The starting design is a 125-residue nanobody set against a nucleotidyltransferase from Bacteroidales.

Target sequence: MKRKKPIDRLKQILRNSYYSDIQVVLFGSEARGDARPDSDIDLLVIVDRDNITESERQEIVNPLFGVEFETGILINPIVVLKKQWEGMVTPFQERVMKEGVVL

Starting nanobody: EVQLLESGGGLVQPGGSLRLSCAASGRTSGIDFIGWFRQAPGKGREFVATILLRSRLTYYGDSVKGRFTISRDNSKNTAYLQMNSLRAEDTAVYYCAAYDLGRVSDDSNGAPNYWGQGTQVTVSS

Structure prediction before any mutation:
């Protein structure tokens, strides 16, 4: 699979204990299985905290962007607090819940 | 500290079209997506459409799929809602909304963080 390397690398990064209160969900074309070789990788990053600073947000996402640097495939993380995600009742949340893949 | 300003509402005949604009200003760099909600008299607020600003992915409520299109300009500060084939049931106040996800301690329980004042759309013969 031509897309397995970026996903495997993301999973490796997420094993670090820094991510123990963070769940990452793959969505979009990659999760549906209809991604083209140059399709972005869309990630929902669910953080189990009451809030985060911009510095913390960058610490969470910067290692994930390392995969973009390594592979040339764009990584689009959306960071959400767990309470925000659980309370969001929109077609976006519905589609991610339907087709998303927990990494 | 994001301000949202809607424009483009008005009176239109059934079958007509309108284009709504939502301009975001202030600290816009943290906004993940912009969307539209609407509220008809005596009804609850209904999701209409959203666009993810980084990826341009779009999502629509079932009642507007195929008739409405959300888009954004290249600056990522303005979202547009093109409303075609308008019907009487589309009559509502349309609110632009934005999420500043991942930074806001939750007193909104997953609702958008920022709202515009609303713009009236009336579809009447």
């Amino acid at each position: 699979m031509k897309r397995k390397k970026p996903i495997d690398r993301l999973k490796q990064i997420l094993r670090n204990s820094y991510y123990s209160d963070i769940q990452v969900v793959l969505f979009g074309s990659e999760a549906r299985g209809d991604a083209r070789p140059d399709s972005d990788i869309d990630l929902l990053v669910i953080v189990d905290r009451d809030n985060i600073t911009e510095s913390e947000r960058q610490e969470i996402v910067n290692p994930l962007f390392g995969v973009e640097f390594e592979t040339g495939i764009l990584i689009n993380p959306i960071v959400v607090l767990k309470k925000q995600w659980e309370g969001m009742v929109t077609p976006f949340q519905e589609r991610v819940m339907k087709e998303g893949v927990v990494l | 500290e994001v301000q949202l300003l809607e424009s483009g509402g008005g009176l239109v005949q059934p079958g007509g079209s309108l284009r709504l604009s939502c301009a975001a200003s202030g600290r816009t760099s943290g906004i993940d997506f912009i969307g539209w909600f609407r509220q008809a008299p005596g009804k609850g607020r209904e999701f209409v459409a959203t666009i993810l600003l980084r990826s341009r992915l779009t999502y629509y409520g079932d009642s507007v799929k195929g008739r409405f299109t959300i888009s954004r300009d290249n600056s990522k500060n303005t979202a547009y809602l093109q409303m075609n084939s308008l019907r009487a049931e589309d009559t509502a106040v349309y609110y632009c909304a934005a999420y500043d996800l991942g930074r806001v301690s939750d007193d909104s329980n997953g609702a958008p963080n920022y709202w515009g004042q609303g713009t009236q759309v009336t579809v009447s013969s």

Numbering runs sequentially along each chain, without an antibody scheme. The structures here are computed, so every effect on binding is a prediction.

The nanobody's Phe33, Tyr99 and Leu101 gather around the target's Met88, while its Phe47 and Tyr59 cover target Pro91. In CDR2, Leu52 and Leu57 rest against target Phe27, and from CDR1, Asp32 forms a salt bridge with target Arg57. This design is the first baseline, the best so far on which each round builds.

## Round 1: Positions 54 and 101

With Arg54→Tyr + Leu101→His, predicted affinity falls. Arg54 had hydrogen-bonded to the target's Asn76 and Ile75 backbone, while Leu101 lay against its Val80 and Met88. The variant cannot be placed reliably. Disrupted hydrogen bonds or a polar ring on a greasy patch could each be responsible.

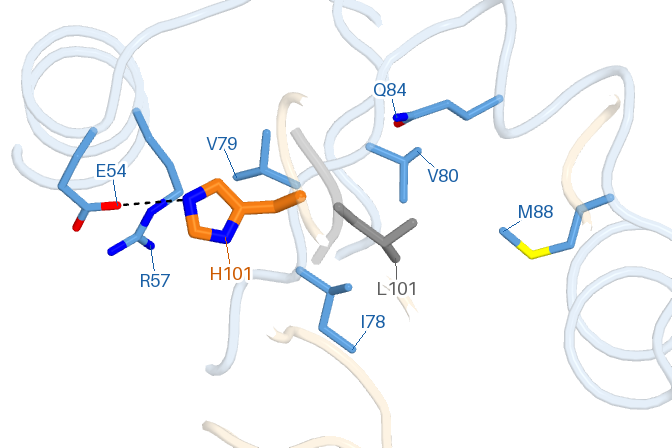
Leu101→His near target Val80 and Met88, with the old side chain gray, the new one orange and target residues blue. Only one of the repeated predictions is pictured each time, with dashes for its possible hydrogen bonds; only those that persist from model to model count as bonds in the text.

## Round 2: Position 110

Gly110→Asp makes the nanobody less likely to bind, by the model. This CDR3 glycine only grazes target Gln84, Gly87 and Met88, yet replacing it leaves the pose uncertain. Perhaps a side chain has no room, or the loop needs glycine's flexibility.

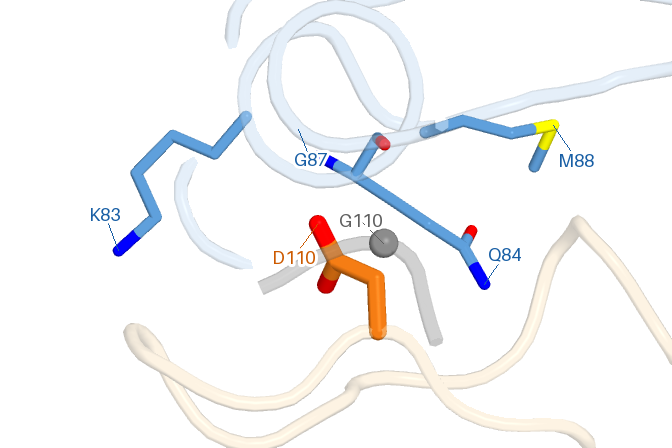
Gly110→Asp beside target Gln84, Gly87 and Met88.

## Round 3: Positions 33 and 102

Predicted affinity drops with Phe33→His + Gly102→His. Phe33 had touched target Met88 and Phe92, and the Gly102 backbone had hydrogen-bonded to target Gln84. No dependable pose emerges, possibly because histidine is too polar for this surface.

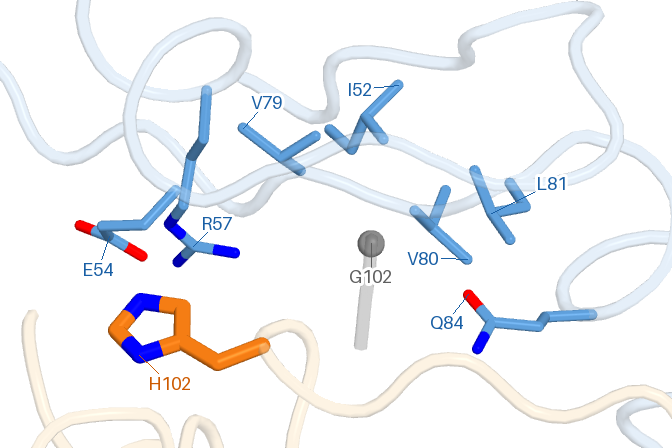
Gly102→His laid onto the earlier design's pose, near target Ile52, Val80 and Gln84.

## Round 4: Positions 57 and 110

Leu57→Gly + Gly110→Asn lowers predicted affinity. The first replacement removes the side chain covering target Phe27 and Asp42, and the second adds one close to target Gly87. Either might account for the unresolved pose.

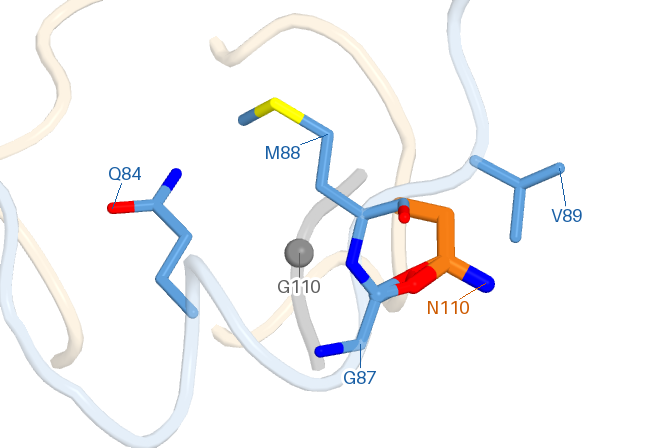
Gly110→Asn with target Gln84, Gly87 and Met88.

## Round 5: Positions 59 and 103

After Tyr59→Phe + Arg103→Phe, the model finds binding less likely. Tyr59 had leaned on target Pro91, Phe92 and Arg95, while Arg103 skimmed target Asn51, Ile52 and Glu54. A hydroxyl and a positive charge disappear, but the old contacts do not clearly explain why the placement becomes doubtful.

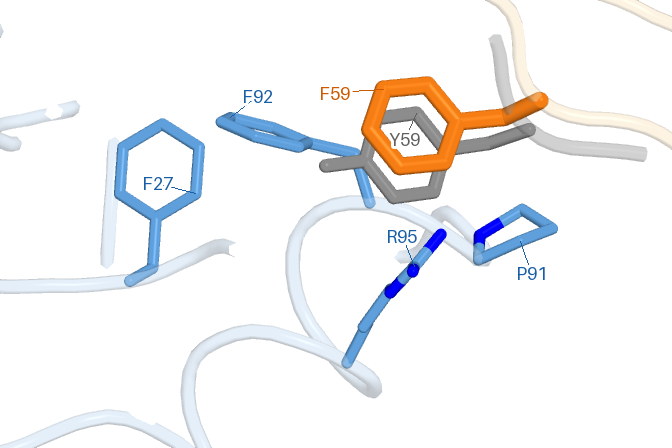
Tyr59→Phe next to target Pro91, Phe92 and Arg95.

## Round 6: Positions 105 and 110

Ser105→Thr + Gly110→Ser brings a fall in predicted affinity. Ser105 had only brushed target Asp50 and Asn51. Both changes are small, yet the model cannot settle on a pose, perhaps again because Gly110 is gone.

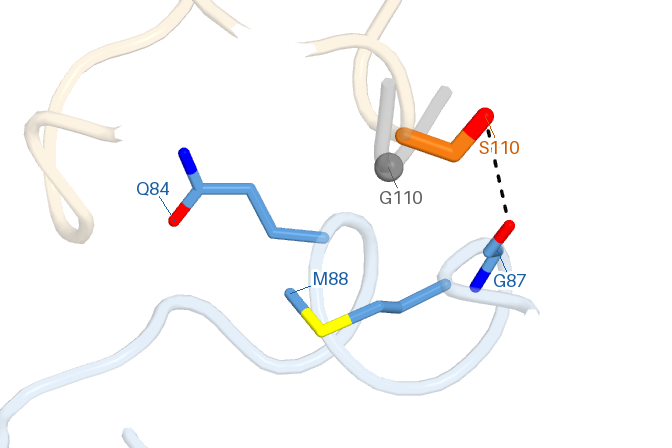
Gly110→Ser alongside target Gln84, Gly87 and Met88.

## Round 7: Positions 57 and 110

The design carrying Leu57→Tyr + Gly110→Asn is less likely to bind, by the model. A ring could in principle suit target Phe27, but no trustworthy pose appears. Since round 4 shares Asn110, neither round reveals what position 57 prefers.

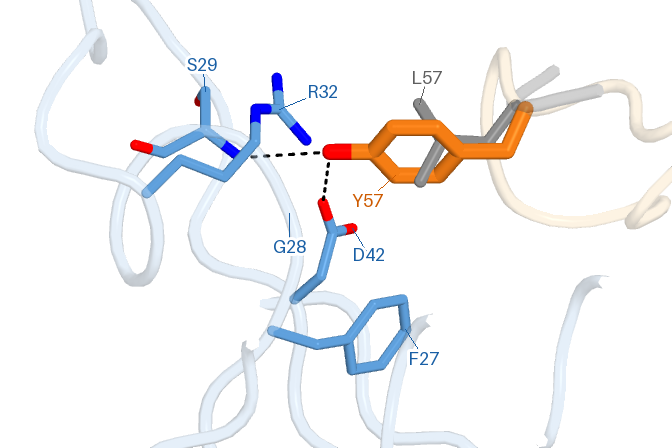
Leu57→Tyr near target Phe27 and Asp42.

## Round 8: Positions 101 and 102

With Leu101→Phe + Gly102→Leu, predicted affinity rises, and both replacements enter the baseline. Phe101 keeps target Val80 and Met88, reaches Ile78 and Phe92 as well, and forms a backbone hydrogen bond with target Leu81. Leu102 gives up glycine's bond to target Gln84, but lies against target Ile52 and Arg57 and bonds to the Ile52 backbone.

The pose shifts. The nanobody's Asp32 loses its salt bridge, and its Arg54 gains one with target Glu54 while nearing the like-charged target Arg57. Greater hydrophobic coverage plausibly outweighs the losses, though neither replacement can take sole credit.

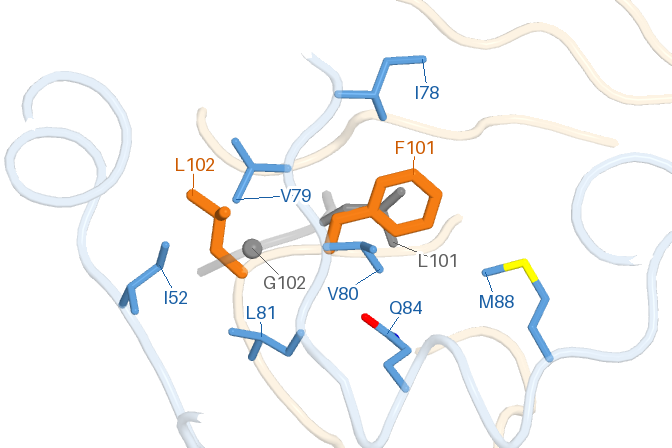
Leu101→Phe + Gly102→Leu among target Ile52, Ile78, Val80, Leu81 and Met88.

## Round 9: Positions 52 and 102

Leu52→Tyr + Leu102→Glu sends predicted affinity down sharply. The nanobody's Leu52 had touched target Phe92, and Leu102 had covered target Ile52 and Arg57. The new pose is unclear. Tyrosine may crowd its site, or glutamate may be a poor substitute for nonpolar contact despite the nearby arginine.

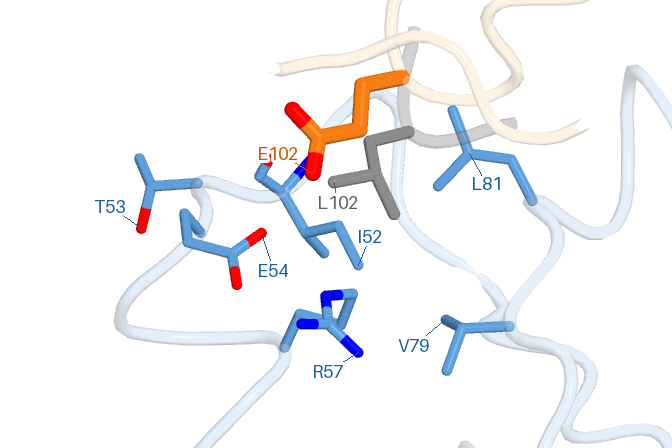
Leu102→Glu near target Ile52, Glu54 and Arg57.

## Round 10: Positions 52 and 110

The model rates Leu52→Ile + Gly110→Tyr much less likely to bind and cannot position it with certainty. Isoleucine merely moves a branch beside target Phe92, whereas tyrosine adds a large ring near target Gly87. The latter seems the likelier cause.

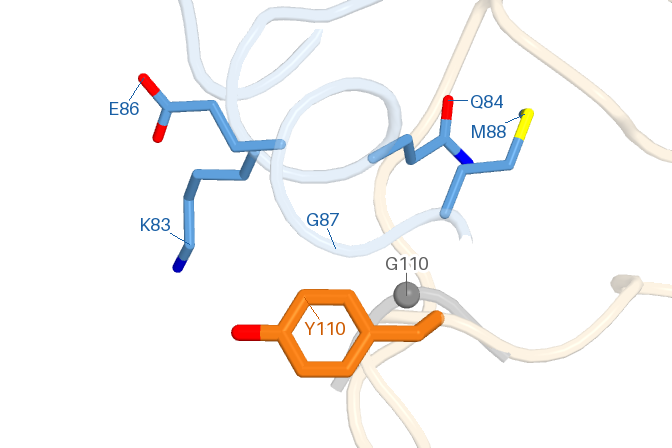
Gly110→Tyr by target Gln84, Gly87 and Met88.

## Round 11: Position 99

Tyr99→Trp raises predicted affinity and joins the baseline. Tyrosine had touched target Gln84 and Met88, while the larger indole reaches target Thr90. Elsewhere in CDR3, the Ser105 backbone now bonds to target Gln84 and Asn109 meets target Lys83, although Leu102's backbone bond and Arg54's salt bridge are lost. The gain belongs to this one replacement, and may come partly from reseating the loop.

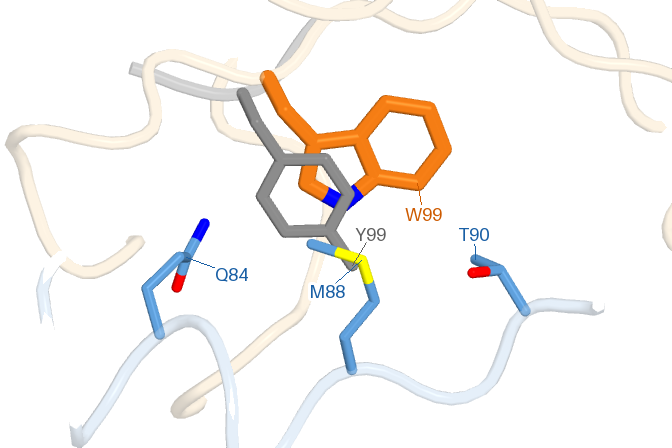
Tyr99→Trp with target Gln84, Met88 and Thr90.

## Round 12: Positions 103 and 110

Predicted affinity falls steeply with Arg103→Glu + Gly110→Asn. Arg103 had little contact with target Leu81 and Gln84, but the Gly110 backbone had by now formed a hydrogen bond to that glutamine. Charge reversal or a distorted loop could explain the lack of a clear pose.

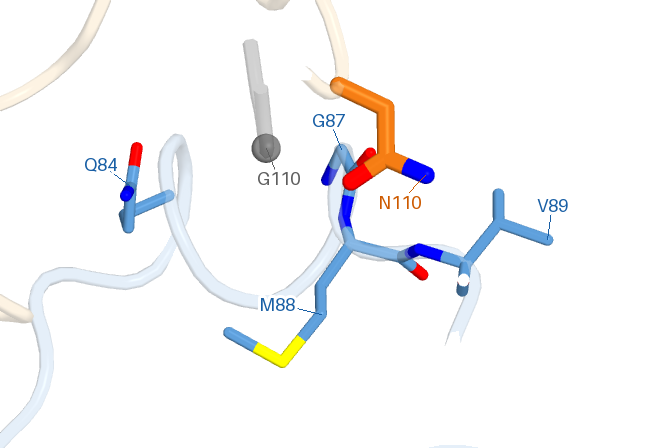
Gly110→Asn close to target Gln84, Gly87 and Met88.

## Round 13: Positions 109 and 110

Asn109→Glu + Gly110→Lys leaves the nanobody far less likely to bind, by the model. Glutamate might have paired with target Lys83, which Asn109 touched, but no reliable structure supports that. Losing the glycine that bonded to target Gln84 may override any benefit.

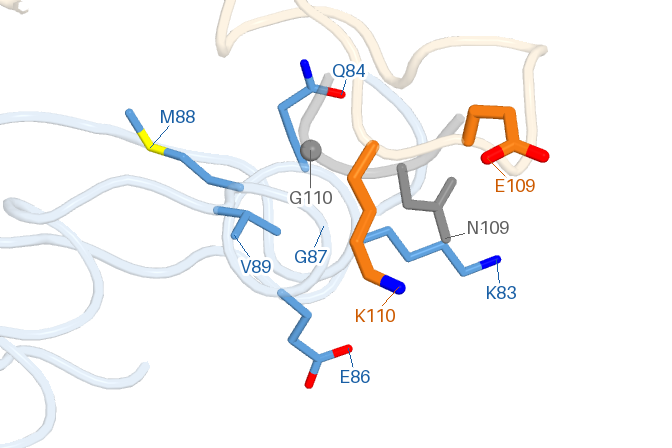
Asn109→Glu + Gly110→Lys near target Lys83, Gln84 and Glu86.

## Round 14: Positions 101 and 104

For Phe101→Tyr + Val104→Asn, the fall in predicted affinity is large. Phe101 had nestled among target Ile78, Val80, Met88 and Phe92, while Val104 sat lightly near target Leu81. The pose becomes uncertain. Burying a hydroxyl could be costly, though asparagine may contribute too.

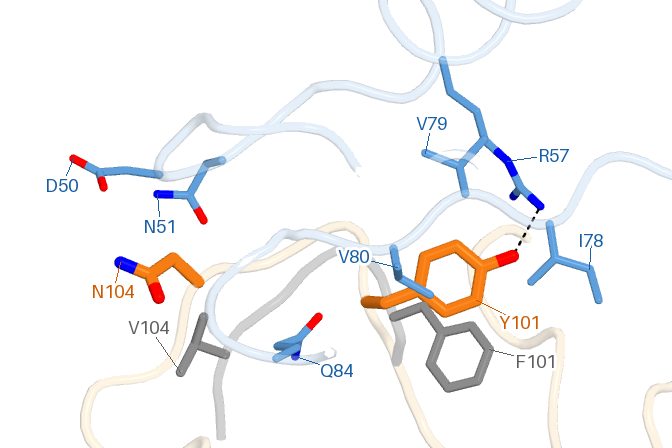
Phe101→Tyr + Val104→Asn with target Asn51, Ile78, Val80 and Gln84.

## Round 15: Positions 33 and 101

Phe33→Val + Phe101→Met produces a large rise in predicted affinity, and the pair is carried forward. Position 33 trades target Phe92 for Met88. Met101 leaves target Ile78 and Phe92 for Gln84 and Trp85, keeping Val80, Met88 and the Leu81 backbone bond.

The nanobody's Asp32 now touches target Ile78, its Ser55 meets target Asn76, and its Phe47 regains target Thr90. Exchanging two rigid rings for slimmer nonpolar side chains may let the surfaces fit more closely, but their separate effects are unknown.

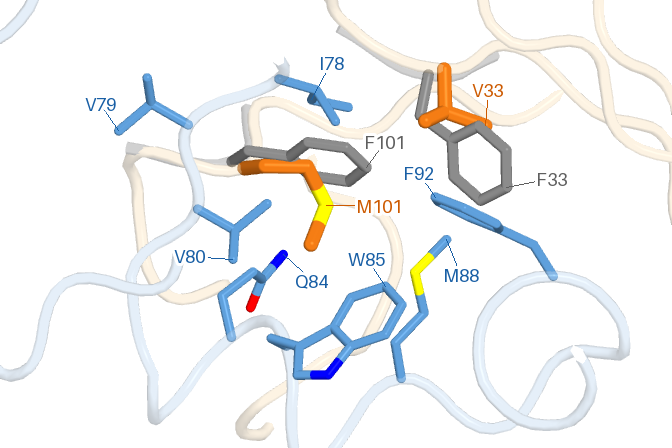
Phe33→Val + Phe101→Met among target Val80, Trp85, Met88 and Phe92.

## Round 16: Positions 101 and 103

With Met101→Leu + Arg103→Lys, predicted affinity falls. Leu101 retains target Val80 and the Leu81 backbone bond but loses Gln84, Trp85 and Met88. Lys103 lacks arginine's backbone bond to target Gln84, and neighbouring Leu102 loses contact with target Val80 and Leu81. Branched leucine may lack methionine's reach, although both replacements could matter.

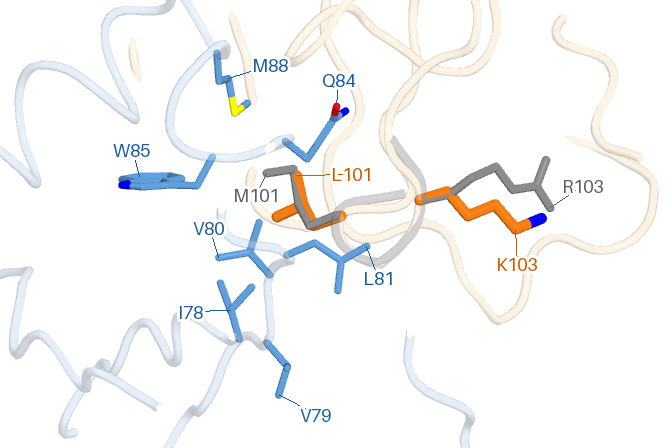
Met101→Leu + Arg103→Lys beside target Val80, Leu81, Gln84, Trp85 and Met88.

## What the target wants

The best design comes from round 15 and carries Phe33→Val + Tyr99→Trp + Leu101→Met + Gly102→Leu. By the model, it is far more likely to bind than the start, and its interface is predicted with confidence.

Final nanobody: EVQLLESGGGLVQPGGSLRLSCAASGRTSGIDVIGWFRQAPGKGREFVATILLRSRLTYYGDSVKGRFTISRDNSKNTAYLQMNSLRAEDTAVYYCAAWDMLRVSDDSNGAPNYWGQGTQVTVSS

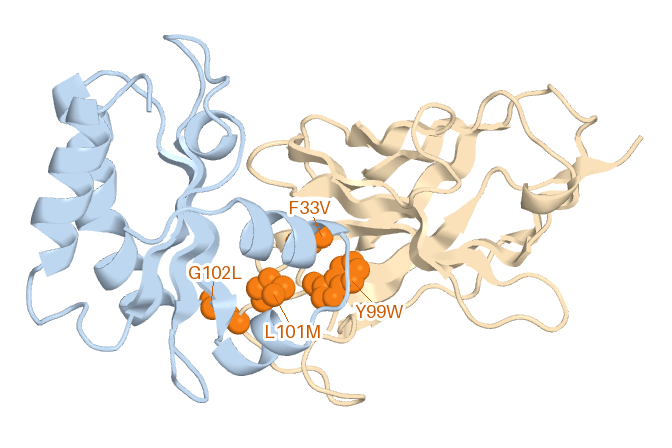
The final complex, with the target pale blue, the nanobody pale orange and side chains that differ from the start as orange spheres.

The predictions favor nonpolar coverage of the target's Val80, Trp85, Met88 and Thr90. On the nanobody, that means compact Val33, broad Trp99 and flexible Met101, with Leu102 extending across target Ile52 and the Val79 to Leu81 strand. Leu52, Leu57, Phe47 and Tyr59 cover target Phe27, Pro91 and Phe92, though none was varied alone.

The main polar anchor is target Gln84, which hydrogen-bonds with the nanobody's Asn113 and its backbone at positions 103, 105, 110 and 111. The model favors keeping Gly110, since every variant replacing it fared worse. It also disfavors variants with polar or charged groups at nanobody positions 33, 101 and 102, although those always came paired with another replacement.